Client: How does a nanobody grip a site where greasy side chains lie among charged and polar ones? My target is a LytTR family transcriptional regulator from Cytophagales.

Target: MSTASTASSARANAEELQNLRLYQREVGQQSFPVANLVFLQSETNYTWLYWQDGKRMLMPRTLKFYEPKLPKQHFFRLHRNCVVNARYIVAIEREQGGIFVVLTTGERLAISRRRWTAVKQFIHQYKLSMAN

Starting nanobody: QVQLVESGGGLVQAGGSLRLSCAASGRTDSVNGMGWFRQAPGKERESVAAIIFFLGSRHYADSVKGRFTISRDNSKNTVYLQMNSLKPEDTAVYYCAAQEEPGYLKVEFYDYWGQGTQVTVSS

Predicted structure:
């Protein structure tokens, strides 16, 4: 128990320190904490990165390029064009118009019907992992 | 309608550890998130760590990531801040806060505040 708990905490802390190195034309290469990335949204061959401070960046790489670089424990695919950081989810809303993830930023992101079962499973497992 | 009482502050040497506690009472079933904020003299109050109750997700200021851990008692009435590897720049009054509506993690969106507990880190 104690040893397993300690190892799990150490891994979670390491993921909190994980950075994403990004090149921006006017600024050059910078490192950004992955923990501050709220969600990613694909746009053709580009990806919008939305950060916790409300800023967004348009990157000349696909969502497929970024997804494997993100910690699987926190990031989950809502649909083909959107990956969300579960850290920022505050609610799930079910309405006549669909099912939505509500974020700390006020954003409401649609969940595709095909993905709903997988999203429920991810949320369940995420709650269990955060209980420790 | 919600009362918050901090404890665990004090004087500690750089590199040391402290554990802050925040006990919530009153209408705690209306609370959907809790956090720790701090204010050093002459500075604005800033977010340190937060926990959102819906999924138990945790958030940290960049300056404390890897050193501080927020956690919540299974009774759901107490949150803790474990502060390790403390630095002189961590010196501040630390406040516990709670929000009824889940969402924004900024000072202005927290509805209830404790009185604060002083943390002083000597070099």
């Amino acid at each position: 128990m104690s040893t397993a708990s300690t190892a799990s905490s150490a891994r979670a802390n390491a993921e909190e320190l994980q950075n994403l190195r990004l090149y921006q034309r006017e600024v050059g290469q910078q490192s950004f904490p992955v923990a501050n990335l709220v969600f990613l949204q694909s746009e053709t061959n580009y990806t919008w990165l939305y950060w916790q401070d409300g800023k967004r960046m348009l990157m000349p790489r696909t969502l497929k390029f970024y997804e494997p670089k993100l910690p699987k424990q926190h990031f989950f695919r809502l649909h083909r064009n959107c990956v969300v950081n579960a850290r920022y989810i505050v609610a799930i809303e079910r309405e006549q118009g669909g099912i939505f993830v509500v974020l700390t930023t006020g954003e409401r992101l649609a969940i595709s019907r095909r993905r709903w079962t997988a999203v429920k499973q991810f949320i369940h497992q995420y709650k269990l992992s955060m209980a420790n | 309608q919600v009362q918050l009482v901090e404890s665990g502050g004090g004087l500690v040497q750089a590199g040391g550890s402290l554990r802050l506690s925040c006990a919530a009472s009153g209408r705690t079933d209306s609370v959907n998130g809790m956090g720790w904020f701090r204010q050093a003299p002459g500075k604005e109050r800033e977010s340190v760590a937060a926990i959102i109750f819906f999924l138990g997700s945790r958030h940290y200021a960049d300056s404390v990531k890897g050193r501080f851990t927020i956690s919540r008692d299974n009774s759901k009435n107490t949150v803790y801040l474990q502060m390790n590897s403390l630095k002189p720049e961590d010196t501040a009054v630390y406040y516990c806060a709670a929000q009824e509506e889940p969402g924004y993690l900024k000072v202005e969106f927290y509805d209830y505040w404790g009185q604060g507990t002083q943390v002083t880190v000597s070099s």

Consultant: It has to cover the nonpolar surface while leaving polar groups a partner or access to water. Here the target's Ile89, Val90 and Ile92 lie near its Arg87, Thr104 and Lys127. Every structure and outcome I describe is computed, with no affinity measured. Numbering runs sequentially along each chain, without an antibody scheme, and each mutant is compared with the parent sequence, the best design up to that point.

Client: What happens with S57F, R58I and G103V together?

Consultant: In the binder's CDR2, Ser57 rests against target Arg87 and hydrogen-bonds to its backbone, while Arg58 bonds to the backbone of target Met130. Gly103, in CDR3, grazes target Val90 and Thr104. The mutant ranks far lower, with no reliable placement on the target. Losing two polar side chains may be the cause, but no single swap can be blamed.

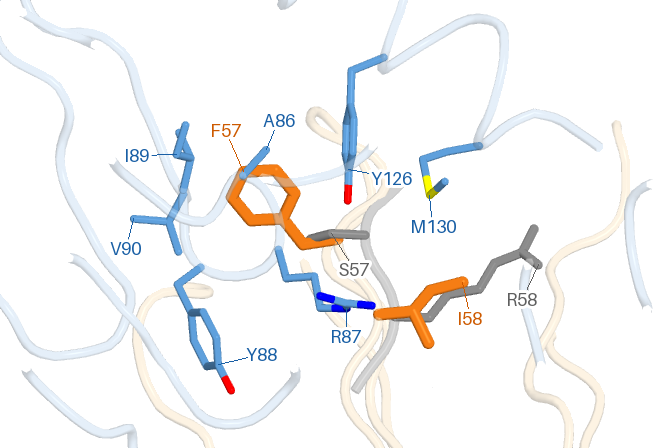
S57F and R58I are laid onto the parent's pose near target Arg87 and Met130, with old side chains gray, new ones orange and target residues blue. These views use one predicted model apiece and draw its polar contacts as dashes; the discussion ignores those that don't recur across predictions.

Client: And I52T?

Consultant: The binder's Ile52, in CDR2, leans on target Val90. This swap is expected to hurt badly, and the binding pose becomes uncertain. Threonine is smaller and more polar, so it probably makes a poor cover for valine.

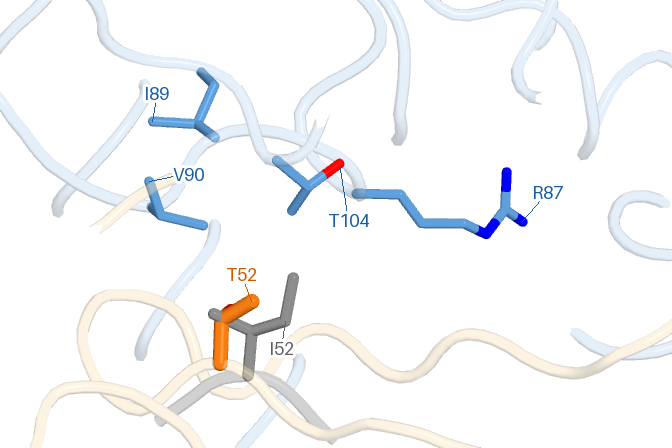
I52T is shown with target Arg87, Ile89, Val90 and Thr104.

Client: What about R58S alone?

Consultant: That replaces the binder arginine bonded to target Met130's backbone. The result ranks far lower, and no dependable pose emerges. Serine is presumably too short to make the same bond, on which this parent may rely.

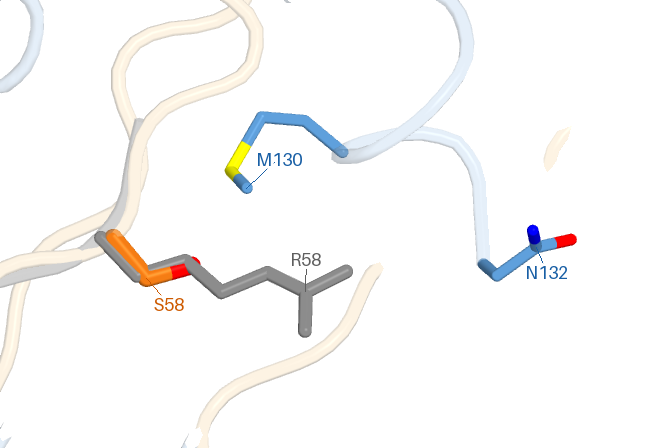
R58S is laid onto the parent's pose beside target Met130 and Asn132.

Client: How does Y104I fare in CDR3?

Consultant: The binder's Tyr104 lies against the target's Thr104 and Thr105. Isoleucine ranks lower and leaves the docking in doubt. A broad ring with a hydroxyl may suit this polar loop better than a branched hydrocarbon.

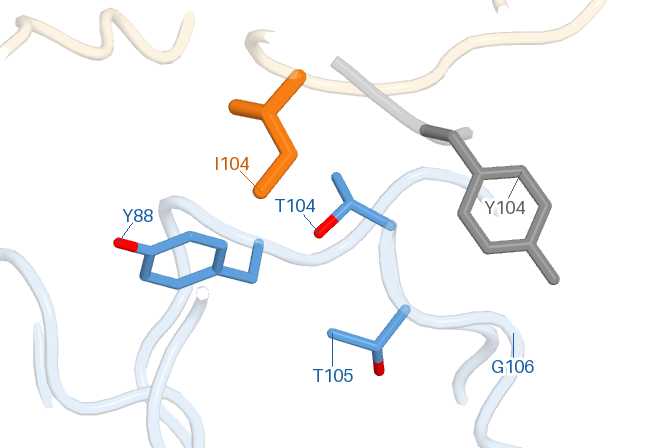
Y104I is laid onto the parent's pose near target Tyr88, Thr104, Thr105 and Gly106.

Client: Suppose the swap is I52Y.

Consultant: Again we replace the isoleucine touching target Val90. This mutant ranks higher and becomes the parent sequence. Tyr52 keeps Val90 and also reaches target Thr104, although the binder's Tyr104 and Leu105 stop nestling against that threonine. I infer that a ring spans the two target residues, offering nonpolar surface that the small Thr52 could not.

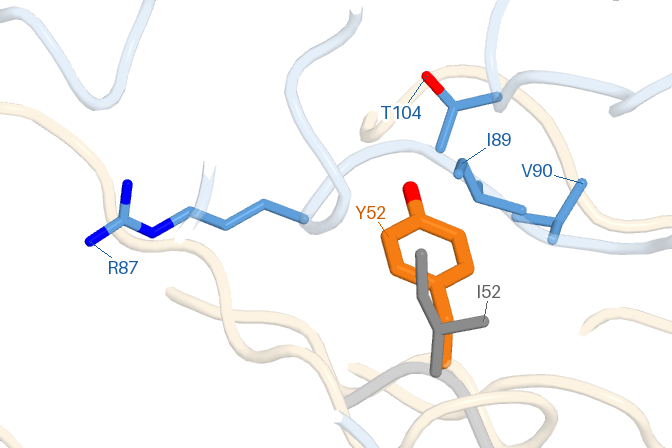
I52Y is shown with target Arg87, Ile89, Val90 and Thr104.

Client: What do L55F and G103R do?

Consultant: The binder's Leu55, in CDR2, sits among target Ala86, Ile89, Ile123, Tyr126 and Lys127, while its Gly103 just brushes target Thr104. The pair is expected to hurt. Phe55 keeps leucine's neighbors, and Arg103 only skims target Thr104 and Gly106. Binder Phe54 gains contact with target Lys127 and binder Arg58 a backbone bond to target Arg87, but the framework's Asp62 and Lys65 lose their bonds to target Asn36. These mixed changes don't single out a cause.

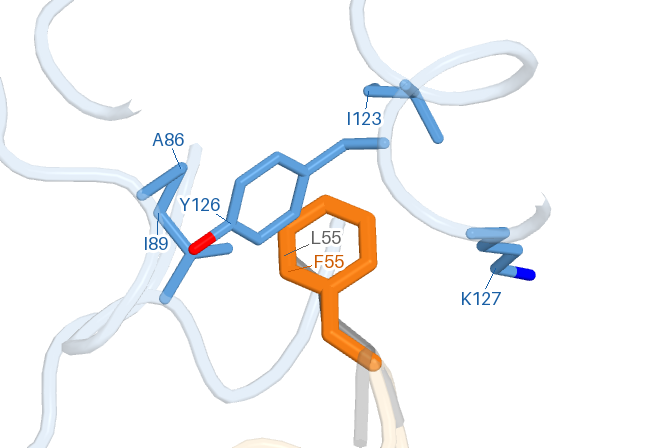
L55F is shown among target Ala86, Ile89, Ile123, Tyr126 and Lys127.

Client: How about Y52G with P102K?

Consultant: Binder Tyr52 covers target Val90 and Thr104, and Pro102 in CDR3 also touches Val90. Together the swaps rank far lower, without a trustworthy pose. Glycine removes the ring, and lysine puts a flexible, charged chain by the valine, so either could spoil its nonpolar cover.

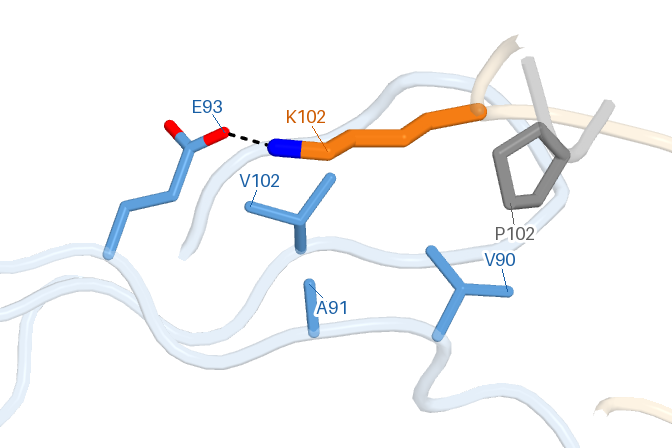
P102K is shown near target Val90, Ala91, Glu93 and Val102.

Client: And F54W with S57M?

Consultant: The binder's Phe54 lies along the target stretch from Ile89 to Ile92, and its Ser57 bonds to target Arg87's backbone. The combination is expected to hurt greatly, and the complex cannot be placed with confidence. Tryptophan may be too bulky, or serine's hydroxyl may be missed.

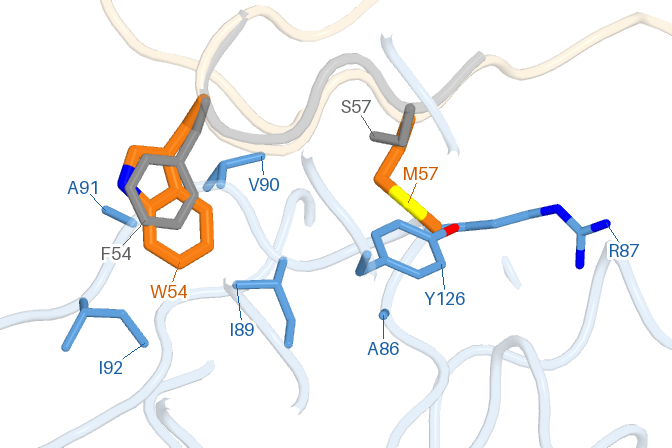
F54W and S57M are laid onto the parent's pose near target Arg87, Ile89, Val90, Ala91 and Ile92.

Client: What does D29S do in CDR1?

Consultant: The binder's Asp29 has no lasting contact with the target. The ranking hardly moves, so the parent stays. Serine makes no steady contact either, and a backbone bond between binder Tyr104 and target Thr104 disappears at no evident cost.

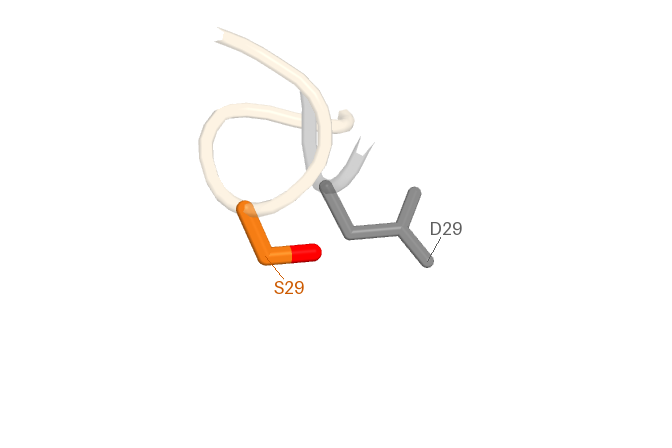
D29S is shown with no target residue close enough to draw.

Client: Take R58Q, P102G and G103P together.

Consultant: On the binder, Arg58 bonds to target Met130's backbone, Pro102 meets target Val90, and Gly103 lightly touches target Thr104. This mutant ranks far lower, and its pose is unresolved. Exchanging proline and glycine could reshape CDR3, since one restricts the backbone and the other frees it, but losing the arginine might be enough.

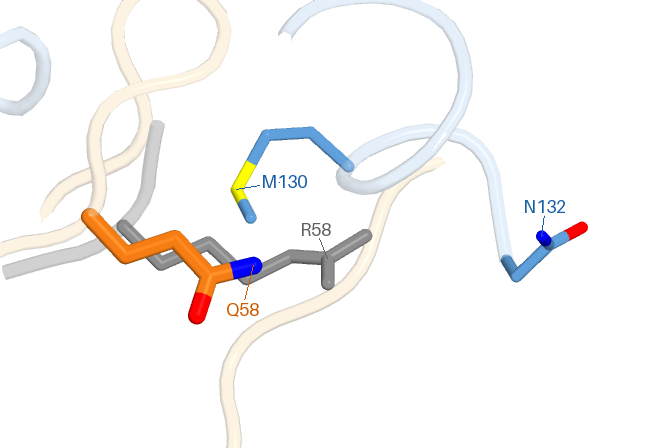
R58Q is laid onto the parent's pose beside target Met130 and Asn132.

Client: What about L105M?

Consultant: In this parent, CDR3's Leu105 has no steady target partner. Methionine is expected to help, and it is carried forward. It has no steady partner either, so the contacts don't explain the gain.

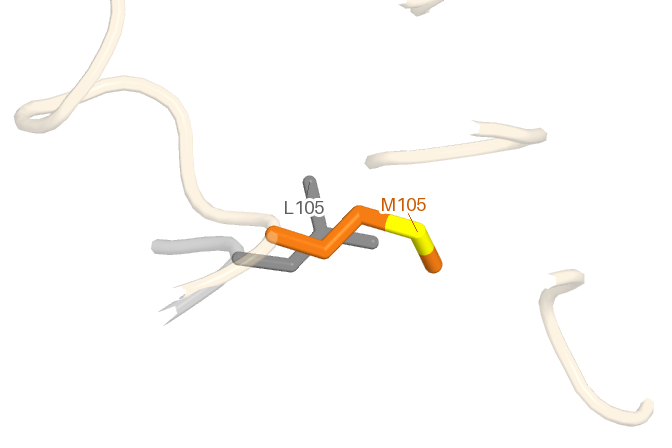
L105M is shown with no target residue within drawing range.

Client: How do N32Y, Y52F and F109D fare?

Consultant: The binder's Asn32 in CDR1 and Phe109 in CDR3 make no persistent contact, while its Tyr52 touches target Val90 and Thr104. The trio ranks higher and gives the new parent sequence. Tyr32 now rests on target Val90 and Ala91, Phe52 keeps both contacts without a hydroxyl, and Asp109 stays out of contact.

Elsewhere, binder Arg58's backbone and His59 gain bonds to target Arg87, and binder Pro102 meets target Val102. The binder's Arg58, Tyr60 and Lys65 let go of target Met130, Glu16 and Asn36, respectively. More aromatic cover around Val90 is a plausible benefit, though the three swaps share the credit.

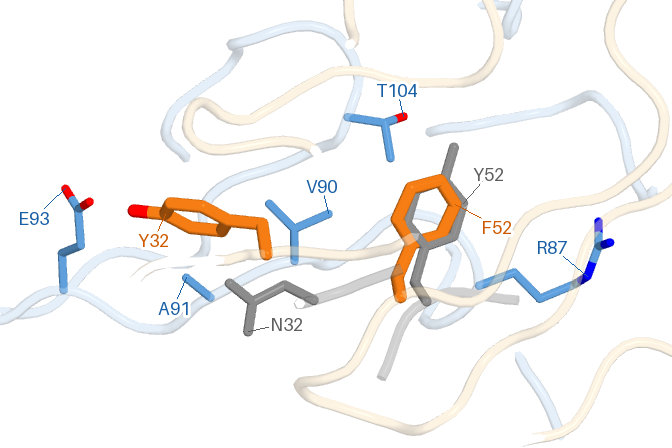
Y52F and N32Y are shown with target Arg87, Val90, Ala91, Glu93 and Thr104.

Client: What does D29S do in this parent?

Consultant: Binder Asp29 still has no regular partner on the target. The mutant ranks about level and is not kept. Serine finds no partner either, suggesting that this charge matters little to the interface.

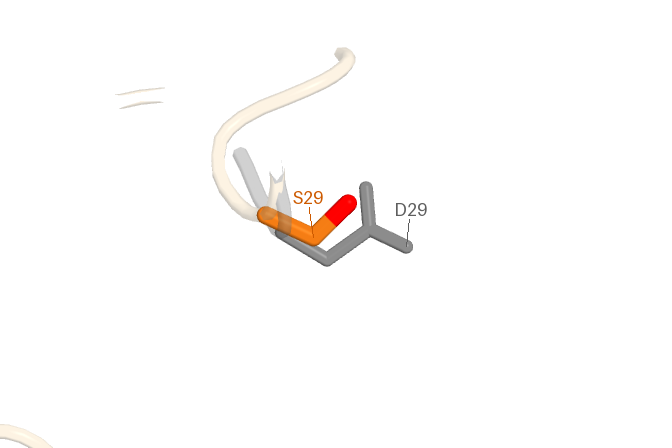
D29S is shown in this parent, with no target residue near enough to draw.

Client: And V107P?

Consultant: Val107, in the binder's CDR3, makes no sustained target contact. The swap is expected neither to help nor to hurt appreciably, so valine stays. Proline also remains off the target. Binder Arg58 regains its bond to target Met130, which apparently adds little in this setting.

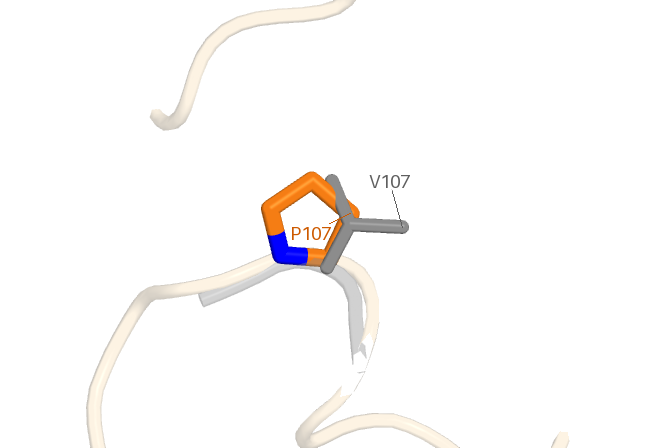
V107P is shown without target residues, as none is close enough.

Client: What happens with R58T and Q99I?

Consultant: Binder Arg58 now bonds to target Arg87 through its own backbone, and CDR3's Gln99 has no stable target contact. The pair ranks lower. Thr58 preserves the backbone bond, which needs no particular side chain, and Ile99 makes no steady contact. Binder Gly103 gains a backbone bond with target Thr104, while binder Pro102 leaves target Val90.

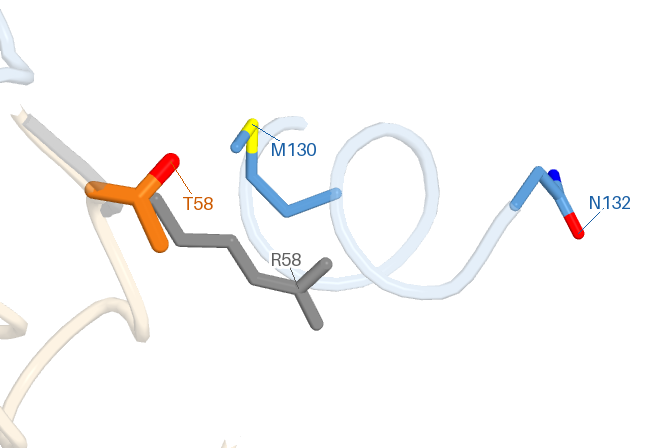
R58T is shown near target Met130 and Asn132.

Client: What about Q99I by itself?

Consultant: That replaces only the binder glutamine, which has no steady hold on the target. It too is expected to hurt. Ile99 stays out of contact, and the same shifts appear at binder Gly103 and Pro102. This swap could therefore account for the previous decline, perhaps by altering how CDR3 is supported.

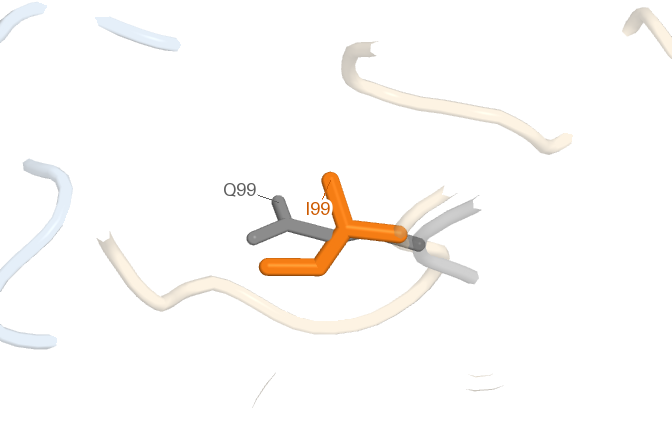
Q99I is shown with no target residue close enough to appear.

Client: How do V31L and E101G fare?

Consultant: Neither the binder's Val31 in CDR1 nor its Glu101 in CDR3 touches the target consistently. This mutant ranks higher and becomes the parent sequence. Neither new residue makes a steady contact. Binder Gly103 gains the backbone bond with target Thr104, and binder Pro102 leaves target Val90, but Q99I does the same with the opposite outcome. The contacts thus leave this gain unexplained.

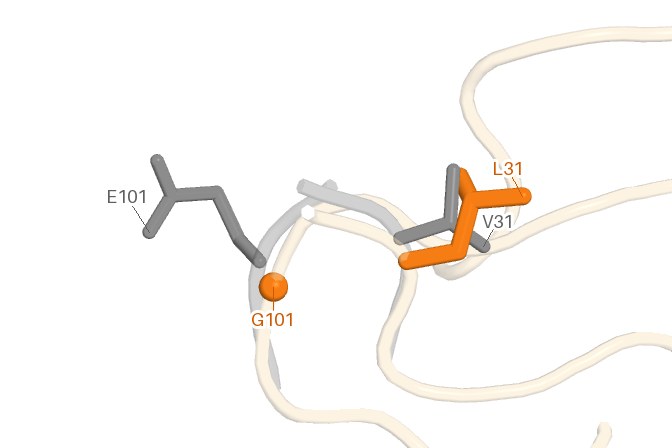
V31L and E101G are shown with no target residue in drawing range.

Client: Which design comes out best overall?

Consultant: That one, carrying V31L, N32Y, I52F, E101G, L105M and F109D. It ranks far higher than the start, and its predicted interface is confident.

Final nanobody: QVQLVESGGGLVQAGGSLRLSCAASGRTDSLYGMGWFRQAPGKERESVAAIFFFLGSRHYADSVKGRFTISRDNSKNTVYLQMNSLKPEDTAVYYCAAQEGPGYMKVEDYDYWGQGTQVTVSS

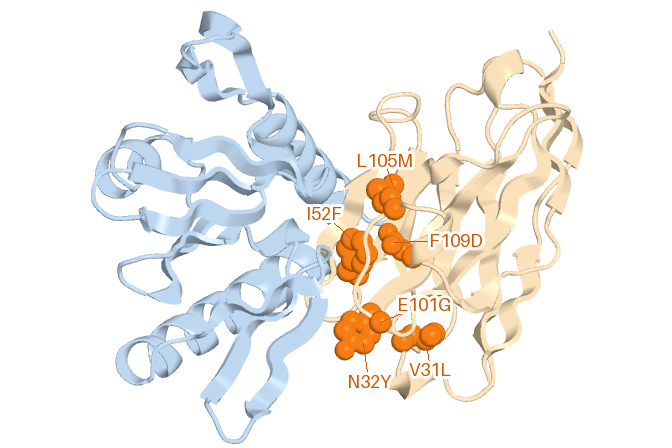
The whole final complex is shown with the target pale blue, the binder pale orange and the side chains that differ from the start as orange spheres.

Client: So what does this target want from a binder?

Consultant: The predictions favor nonpolar cover for the target patch around Val90. An aromatic ring at binder position 52 spans target Val90 and Thr104, with binder Tyr32 also on Val90. The binder's Phe54 follows target Ile89 to Ile92, and both it and Leu55 reach target Ile123 and Lys127. Larger residues at 54 and 55 rank lower, though only in combination with other swaps.

Around that patch, the favored design has polar partners. Binder Ser57 touches target Arg87, while His59 and the backbone of Arg58 hydrogen-bond to it. In CDR3, Pro102 meets target Val102, Gly103 bonds backbone to backbone with target Thr104, and Tyr104 lies against target Gln52, Tyr88 and Thr104.

The predictions argue against a small polar residue at binder position 52, isoleucine at 99 or 104, and serine at 58, at least while that arginine bonds to target Met130. They also favor Met105 and the Leu31 and Gly101 pair, so binder positions without direct contacts deserve attention too.